Interviewer: The target is a SnoaL-like domain-containing protein, with this sequence: MTTTTRTDLEIVSGLYEAFGVRDLDTIRAAIAPDFTMTQTDRLPWGGTHRGPDGFFGFLGTLLSHLEPTLEIEALYDAGDHIVEVGHTTGTVLAHGNTFRLREIHTWTLRDGLVTSYHVYVDTPAMTAALRGETVTAE

The starting minibinder is: QIKMSKKHLKYILEIFIIQYEDLQEDLEEIEEEEEDDDEDEEKIERIRKEIKTVLNFINILKKLLKMQ

Computed backbone of the complex, before any changes:
Amino acid sequence: MTTTTRTDLEIVSGLYEAFGVRDLDTIRAAIAPDFTMTQTDRLPWGGTHRGPDGFFGFLGTLLSHLEPTLEIEALYDAGDHIVEVGHTTGTVLAHGNTFRLREIHTWTLRDGLVTSYHVYVDTPAMTAALRGETVTAE
Amino acid sequence: QIKMSKKHLKYILEIFIIQYEDLQEDLEEIEEEEEDDDEDEEKIERIRKEIKTVLNFINILKKLLKMQ
């Protein structure tokens, strides 16, 4: 099937594919200059990160703590947001323990460019994992 | 609009309730400090705004679950 215009859902799906193959140029080109990424500052990689460089800074900090894989269950167009539902799974680098935790990503776009990205996880469980506990969620 | 499954709506709701509880704890922790400065005032305002946003999502999700 061929289309000349990508939906917001298709754009975000493409970002997950680009992340999976480490196509950083594609990711950077998709991010608006006024982009923000946010996660709770209870986590070492949290806070508000601005622009494409802020996004890659967030990823760099996260990857210094974790070796993660994202297990996407669903990607929804909820109107105002694109919503990803699934699990983050992997290993905590400092201790070698494993985690599998529920997570949600929300995205907003404007004119085909991503303007915001929020990450939500079971933060108490992630904190326990960072301390060395093996944590598992359905 | 794509309709979310009831399972995923409950899943999302649970995560946002955890986020709400964490934000309330963060606010309580700051309010227990004896020092009061401009940085604390800005942080409190950011937390209060985030609480309002998270509560709005929780209310929407509860309504969607009732429609299921």

Designer: All structures and binding changes here are computational predictions, not experimental observations.

Interviewer: What does Q1E+D26E do to the binder?

Designer: It is computed to be unfavorable, so the starting design remains the incumbent. Binder Asp26 forms a salt bridge with target Arg42, which Glu26 only grazes, and position 1 loses its faint contacts. The binding pose also changes, and neither mutation can be blamed alone.

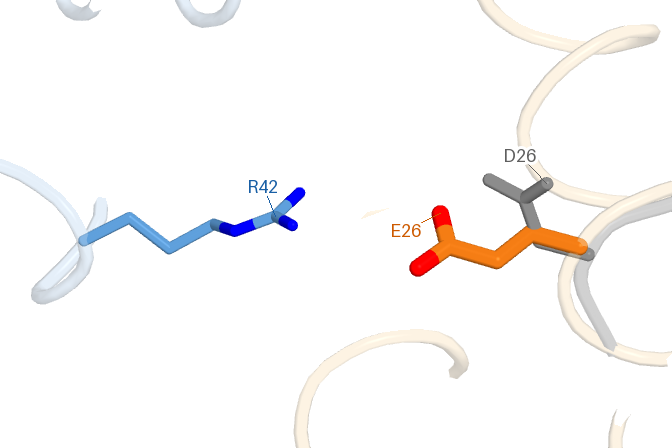
D26E near target Arg42, with the old binder laid onto the new pose, the old side chain gray, the new orange and the target blue. Each close-up shows one of several predicted models, with close polar atoms joined by dashes; only those that persist from model to model count as bonds in the text.

Interviewer: And Y11M+E14D, in the first helix?

Designer: That variant is computed to be favorable and becomes the incumbent. Binder Met11 keeps tyrosine's contact with target Arg102 and adds target Val85, perhaps because a flexible, nonpolar chain fits that strand surface better. Binder Asp14 retains the salt bridge to Arg102 and now rests against it too. Either mutation could be responsible.

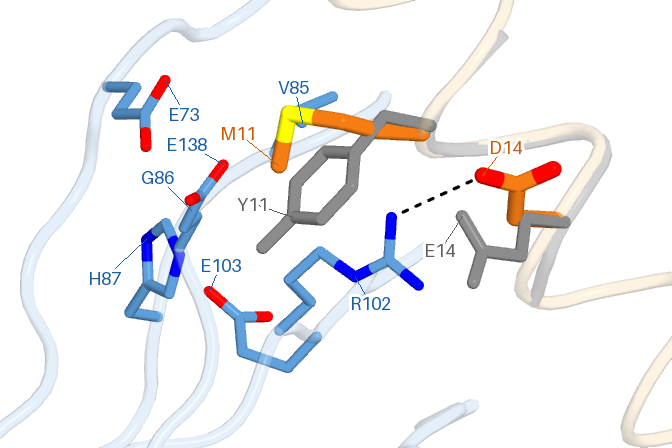
Y11M+E14D among target residues including Val85, Gly86 and Arg102.

Interviewer: How does I12L fare?

Designer: It is computed to be neutral, so isoleucine stays. Leucine still covers target Val85 and Ile104 and also reaches Val83, suggesting that this hydrophobic patch accepts either shape.

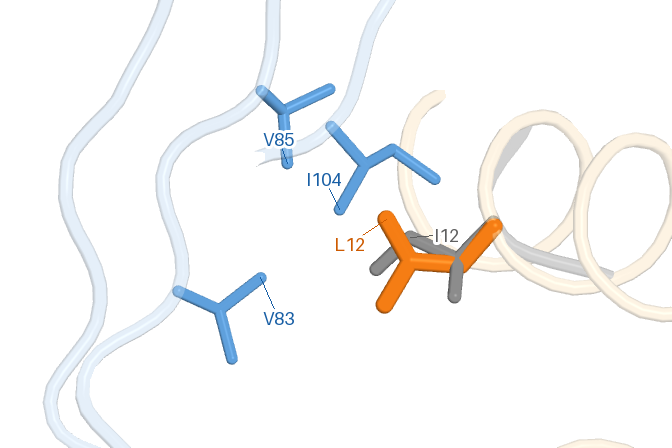
I12L beside target Val83, Val85 and Ile104.

Interviewer: What about S5L+I12D?

Designer: The pair is computed to be unfavorable and is dropped. In a changed pose, binder position 5 trades its backbone hydrogen bond with target Tyr76 for contacts with Glu73 and Ala74. Binder Asp12 abandons target Val85 and Ile104 to pair with Arg102. Charge probably suits that hydrophobic patch poorly, though the mutations are not separated.

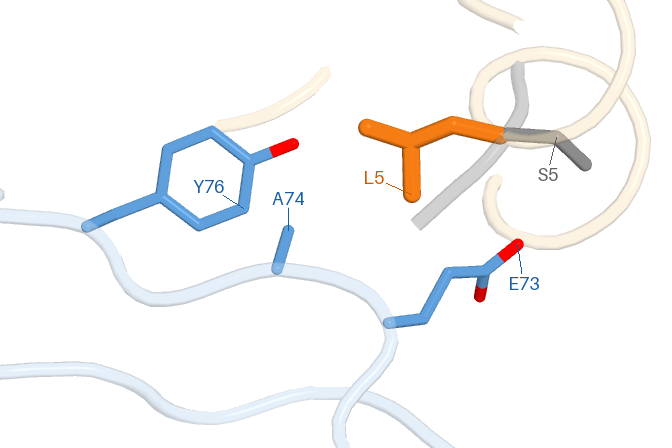
S5L near target Glu73, Ala74 and Tyr76, with the old binder laid onto the new pose.

Interviewer: And M4I+D26H?

Designer: Together they are computed to be neutral, and the incumbent stands. Binder Ile4 keeps target Tyr76 but loses Val83. Binder His26 lies against target Arg42 without aspartate's salt bridge. Around that arginine, binder Glu29 gains a salt bridge, Glu25 loses one, and Asp22 loses a backbone hydrogen bond. Gains and losses may cancel.

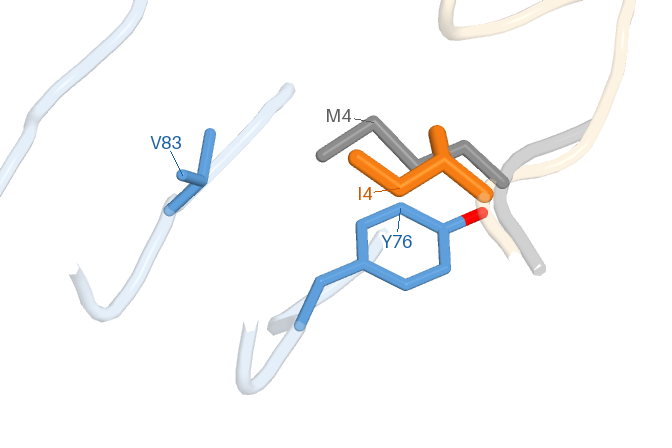
M4I beside target Tyr76 and Val83.

Interviewer: What happens with K43Y, in the second helix?

Designer: It is computed to be unfavorable, so lysine stays. Both side chains merely brush target Asp41, while binder Phe57 gains contact with target His81. Removing a positive charge near an aspartate might matter, but the contacts offer no clear explanation.

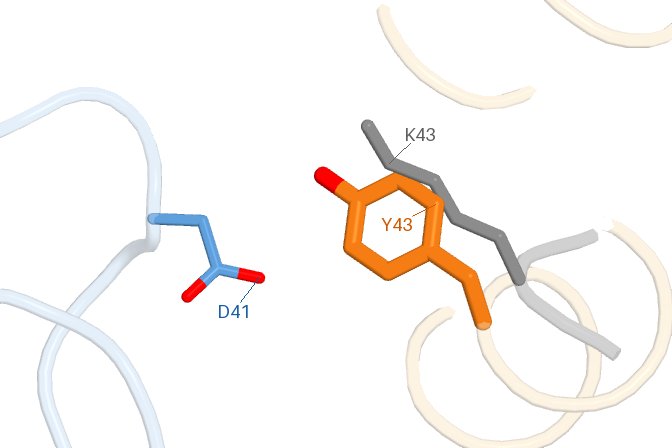
K43Y near target Asp41.

Interviewer: And I2L, near the amino terminus?

Designer: This one is computed to be neutral and is not kept. Leucine preserves the contact with target Tyr76 and adds Ala78, and binder Phe57 again meets target His81. Extra contacts need not improve predicted binding.

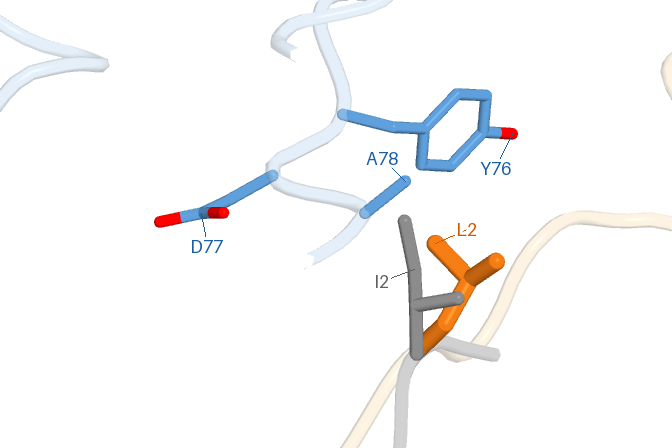
I2L beside target Tyr76, Asp77 and Ala78.

Interviewer: How about D26H+E50Q?

Designer: The combination is computed to be favorable, and both mutations carry forward. Binder Asp26 pairs with target Arg42 but sits near the like-charged Asp41. Histidine plausibly eases that repulsion while leaning on Arg42, and binder Glu29 supplies a new salt bridge to it. Binder position 50, previously without steady contact, now skims target Thr38 and Gln39.

Elsewhere, binder Gln19 gains a hydrogen bond to target Val121's backbone and binder Asp22 meets target Thr123, although some contacts lapse, including binder His8's packing against target Glu73. Since D26H is neutral alongside M4I, histidine cannot take sole credit.

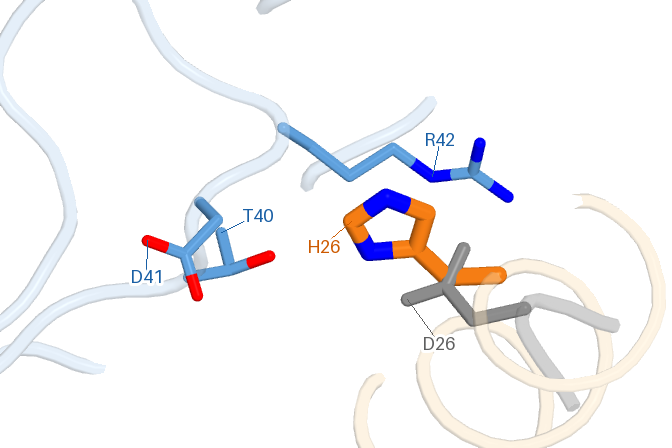
D26H beside target Thr40, Asp41 and Arg42.

Interviewer: What does D37S do, between the helices?

Designer: It is computed to be neutral, leaving the incumbent in place. Neither residue steadily touches the target. Binder Asp22 gains packing against target Arg42, while binder Asp14 loses its salt bridge to target Arg102.

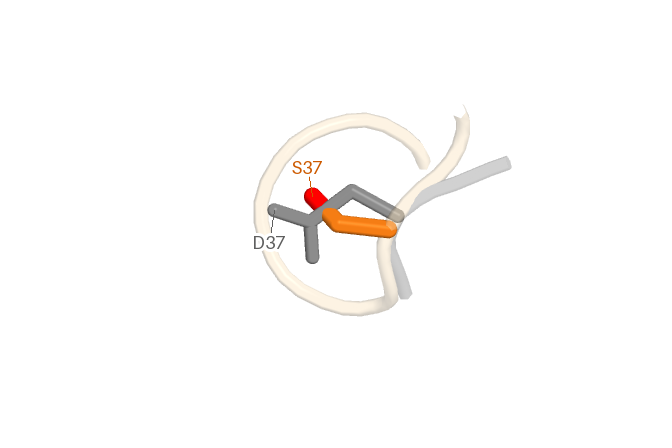
D37S, with no target residue close enough to draw.

Interviewer: And I15V, in the first helix?

Designer: Valine is computed to be favorable and joins the incumbent. Though smaller, it keeps isoleucine's contacts with target Arg102, Ile104 and Tyr120, and adds Val121. Binder His8 regains packing against target Glu73, while binder Gln19 leaves target Tyr120. Trimming one carbon may let the helix settle more snugly.

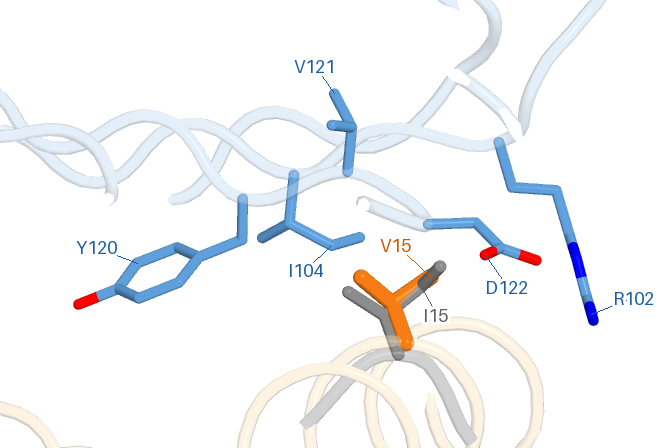
I15V among target Arg102, Ile104, Tyr120, Val121 and Asp122.

Interviewer: What about I17L?

Designer: The swap is computed to be neutral and is set aside. Neither side chain has a lasting target contact, which probably explains the indifference.

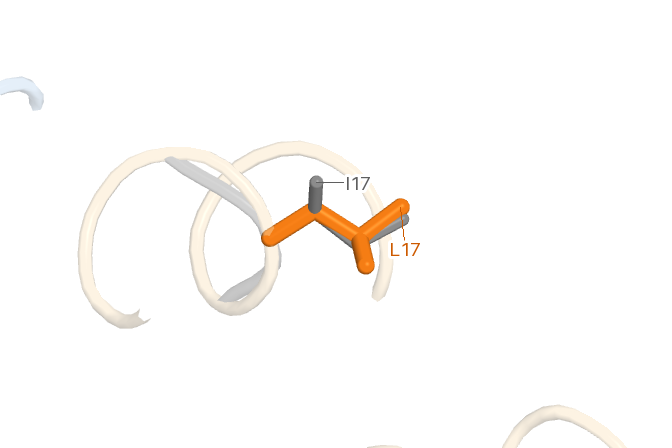
I17L, with no target residue within drawing range.

Interviewer: How does S5P+E21D compare?

Designer: It is computed to be neutral too, so neither is adopted. Binder Pro5 rests on target Tyr76, perhaps compensating for serine's lost backbone hydrogen bond. Binder position 21 makes no steady contact either way.

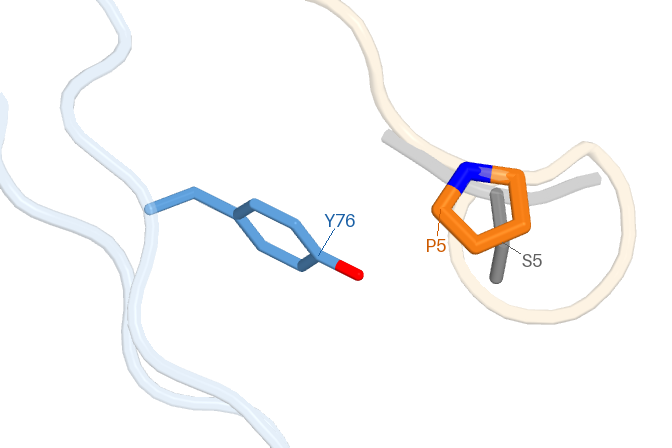
S5P beside target Tyr76.

Interviewer: And K7I?

Designer: That mutation is computed to be unfavorable, and lysine remains. Binder Lys7 forms a salt bridge with target Glu73, whereas isoleucine finds no stable partner. The lost charge pair is the likely cost.

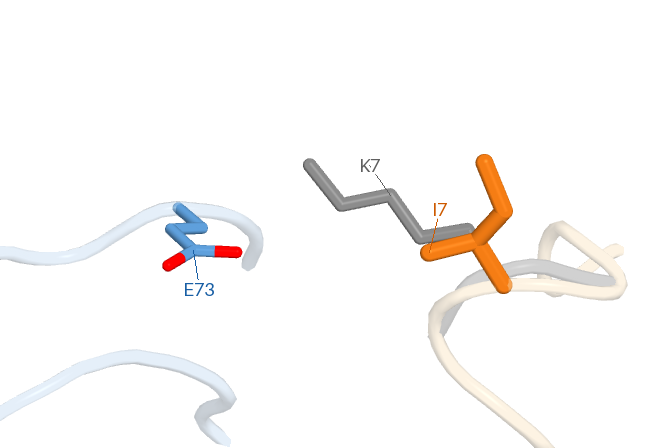
K7I near target Glu73.

Interviewer: What comes of F16M+I18T?

Designer: The variant is computed to be neutral, so the incumbent holds. Binder Met16 still meets target Tyr120, and binder Thr18 still meets target Asp122, suggesting some latitude at both sites. Binder Gln19 regains target Tyr120, while binder Lys43 loses its packing against target Asp41.

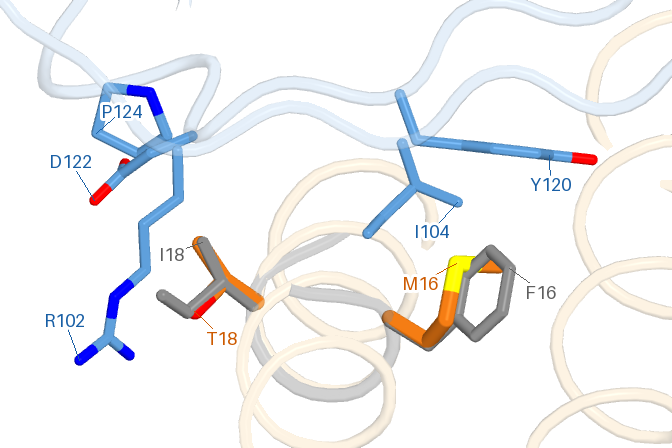
F16M+I18T among target residues including Ile104, Tyr120 and Asp122.

Interviewer: And M4I+F57L?

Designer: These are computed to be unfavorable together and are discarded. Binder Ile4 again keeps target Tyr76 but loses Val83. Binder Leu57 gives up phenylalanine's contact with target His81 and only grazes Tyr120. Binder Phe16 gains target Ile104, apparently too little to compensate. Either mutation could carry the penalty.

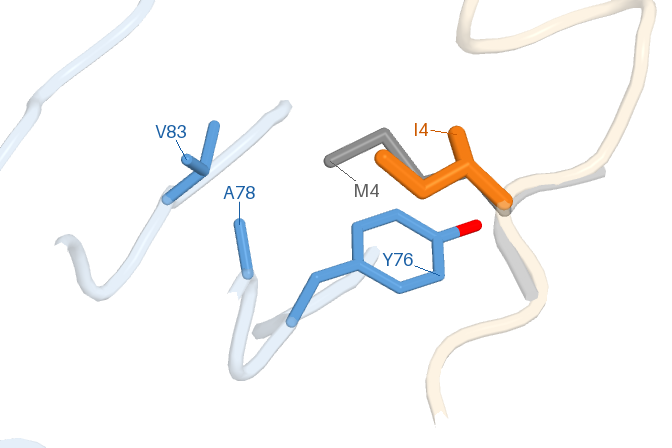
M4I near target Tyr76, Ala78 and Val83.

Interviewer: What about M67Q, near the carboxyl terminus?

Designer: Its effect is computed to be neutral, and methionine stays. Neither residue engages the target consistently.

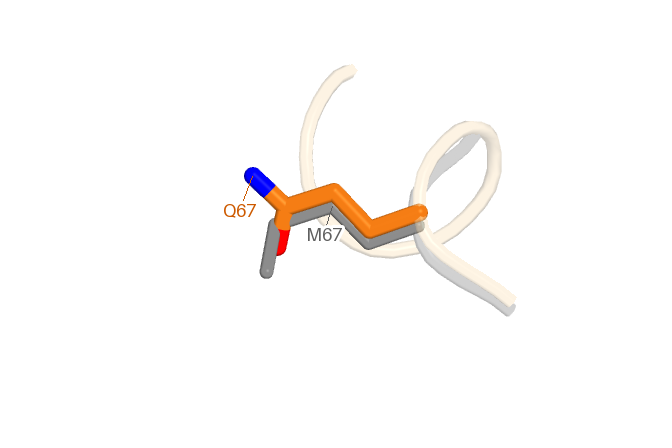
M67Q, with no target residue near enough to show.

Interviewer: And M4H?

Designer: Histidine there is computed to be unfavorable and is not kept. It loses methionine's contacts with target Tyr76 and Val83, and binder Met11 slips off target Arg102. A polar ring seems a poor substitute for a flexible, nonpolar chain on this patch.

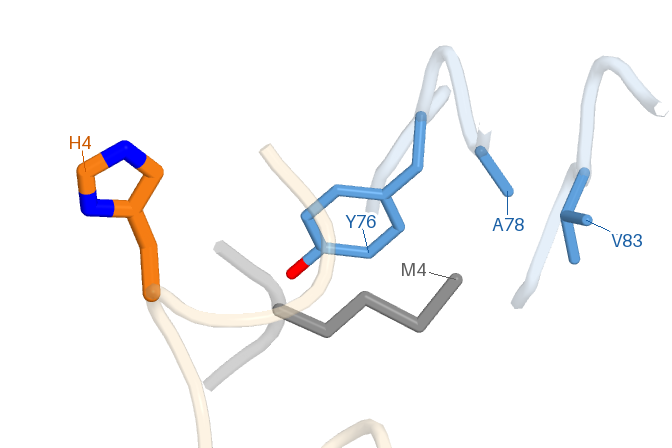
M4H near target Tyr76, Ala78 and Val83.

Interviewer: Which design is best overall?

Designer: The one carrying Y11M+E14D+I15V+D26H+E50Q, which is computed to be far more favorable than the start. Its sequence is: QIKMSKKHLKMILDVFIIQYEDLQEHLEEIEEEEEDDDEDEEKIERIRKQIKTVLNFINILKKLLKMQ

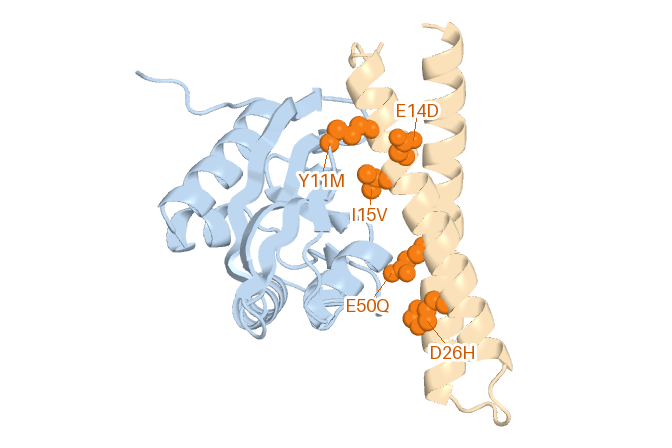
The whole final complex, with the target pale blue, the binder pale orange and side chains that differ from the start as orange spheres.

Interviewer: So what does this target want from a binder?

Designer: The predictions favor a helix and its leading loop laying nonpolar side chains across the target's strands. Binder Met4 covers target Tyr76 and Val83, while binder Met11, Ile12, Val15 and Phe16 span target Val85, Arg102, Ile104 and Tyr120. Position 12 accepts leucine, and position 15 does better with valine than isoleucine. From the second helix, binder Phe57 meets target His81.

Around that core, they favor matched polar partners: binder Lys7 and His8 for target Glu73, an acid at binder position 14 for target Arg102, and binder Gln19 for target Val121's backbone. At the target's Asp41 and Arg42 loop, the best model places binder Asp22 and Glu29 by the arginine, binder Lys43 and Arg46 by the aspartate, and binder His26 against both.

The predictions argue against histidine at binder position 4, isoleucine at 7 and tyrosine at 43. Less certainly, because those mutations come in pairs, they discourage an acid at 12 or 26 and leucine at 57. Mutations away from the interface, at 17, 37 and 67, offer no predicted gain.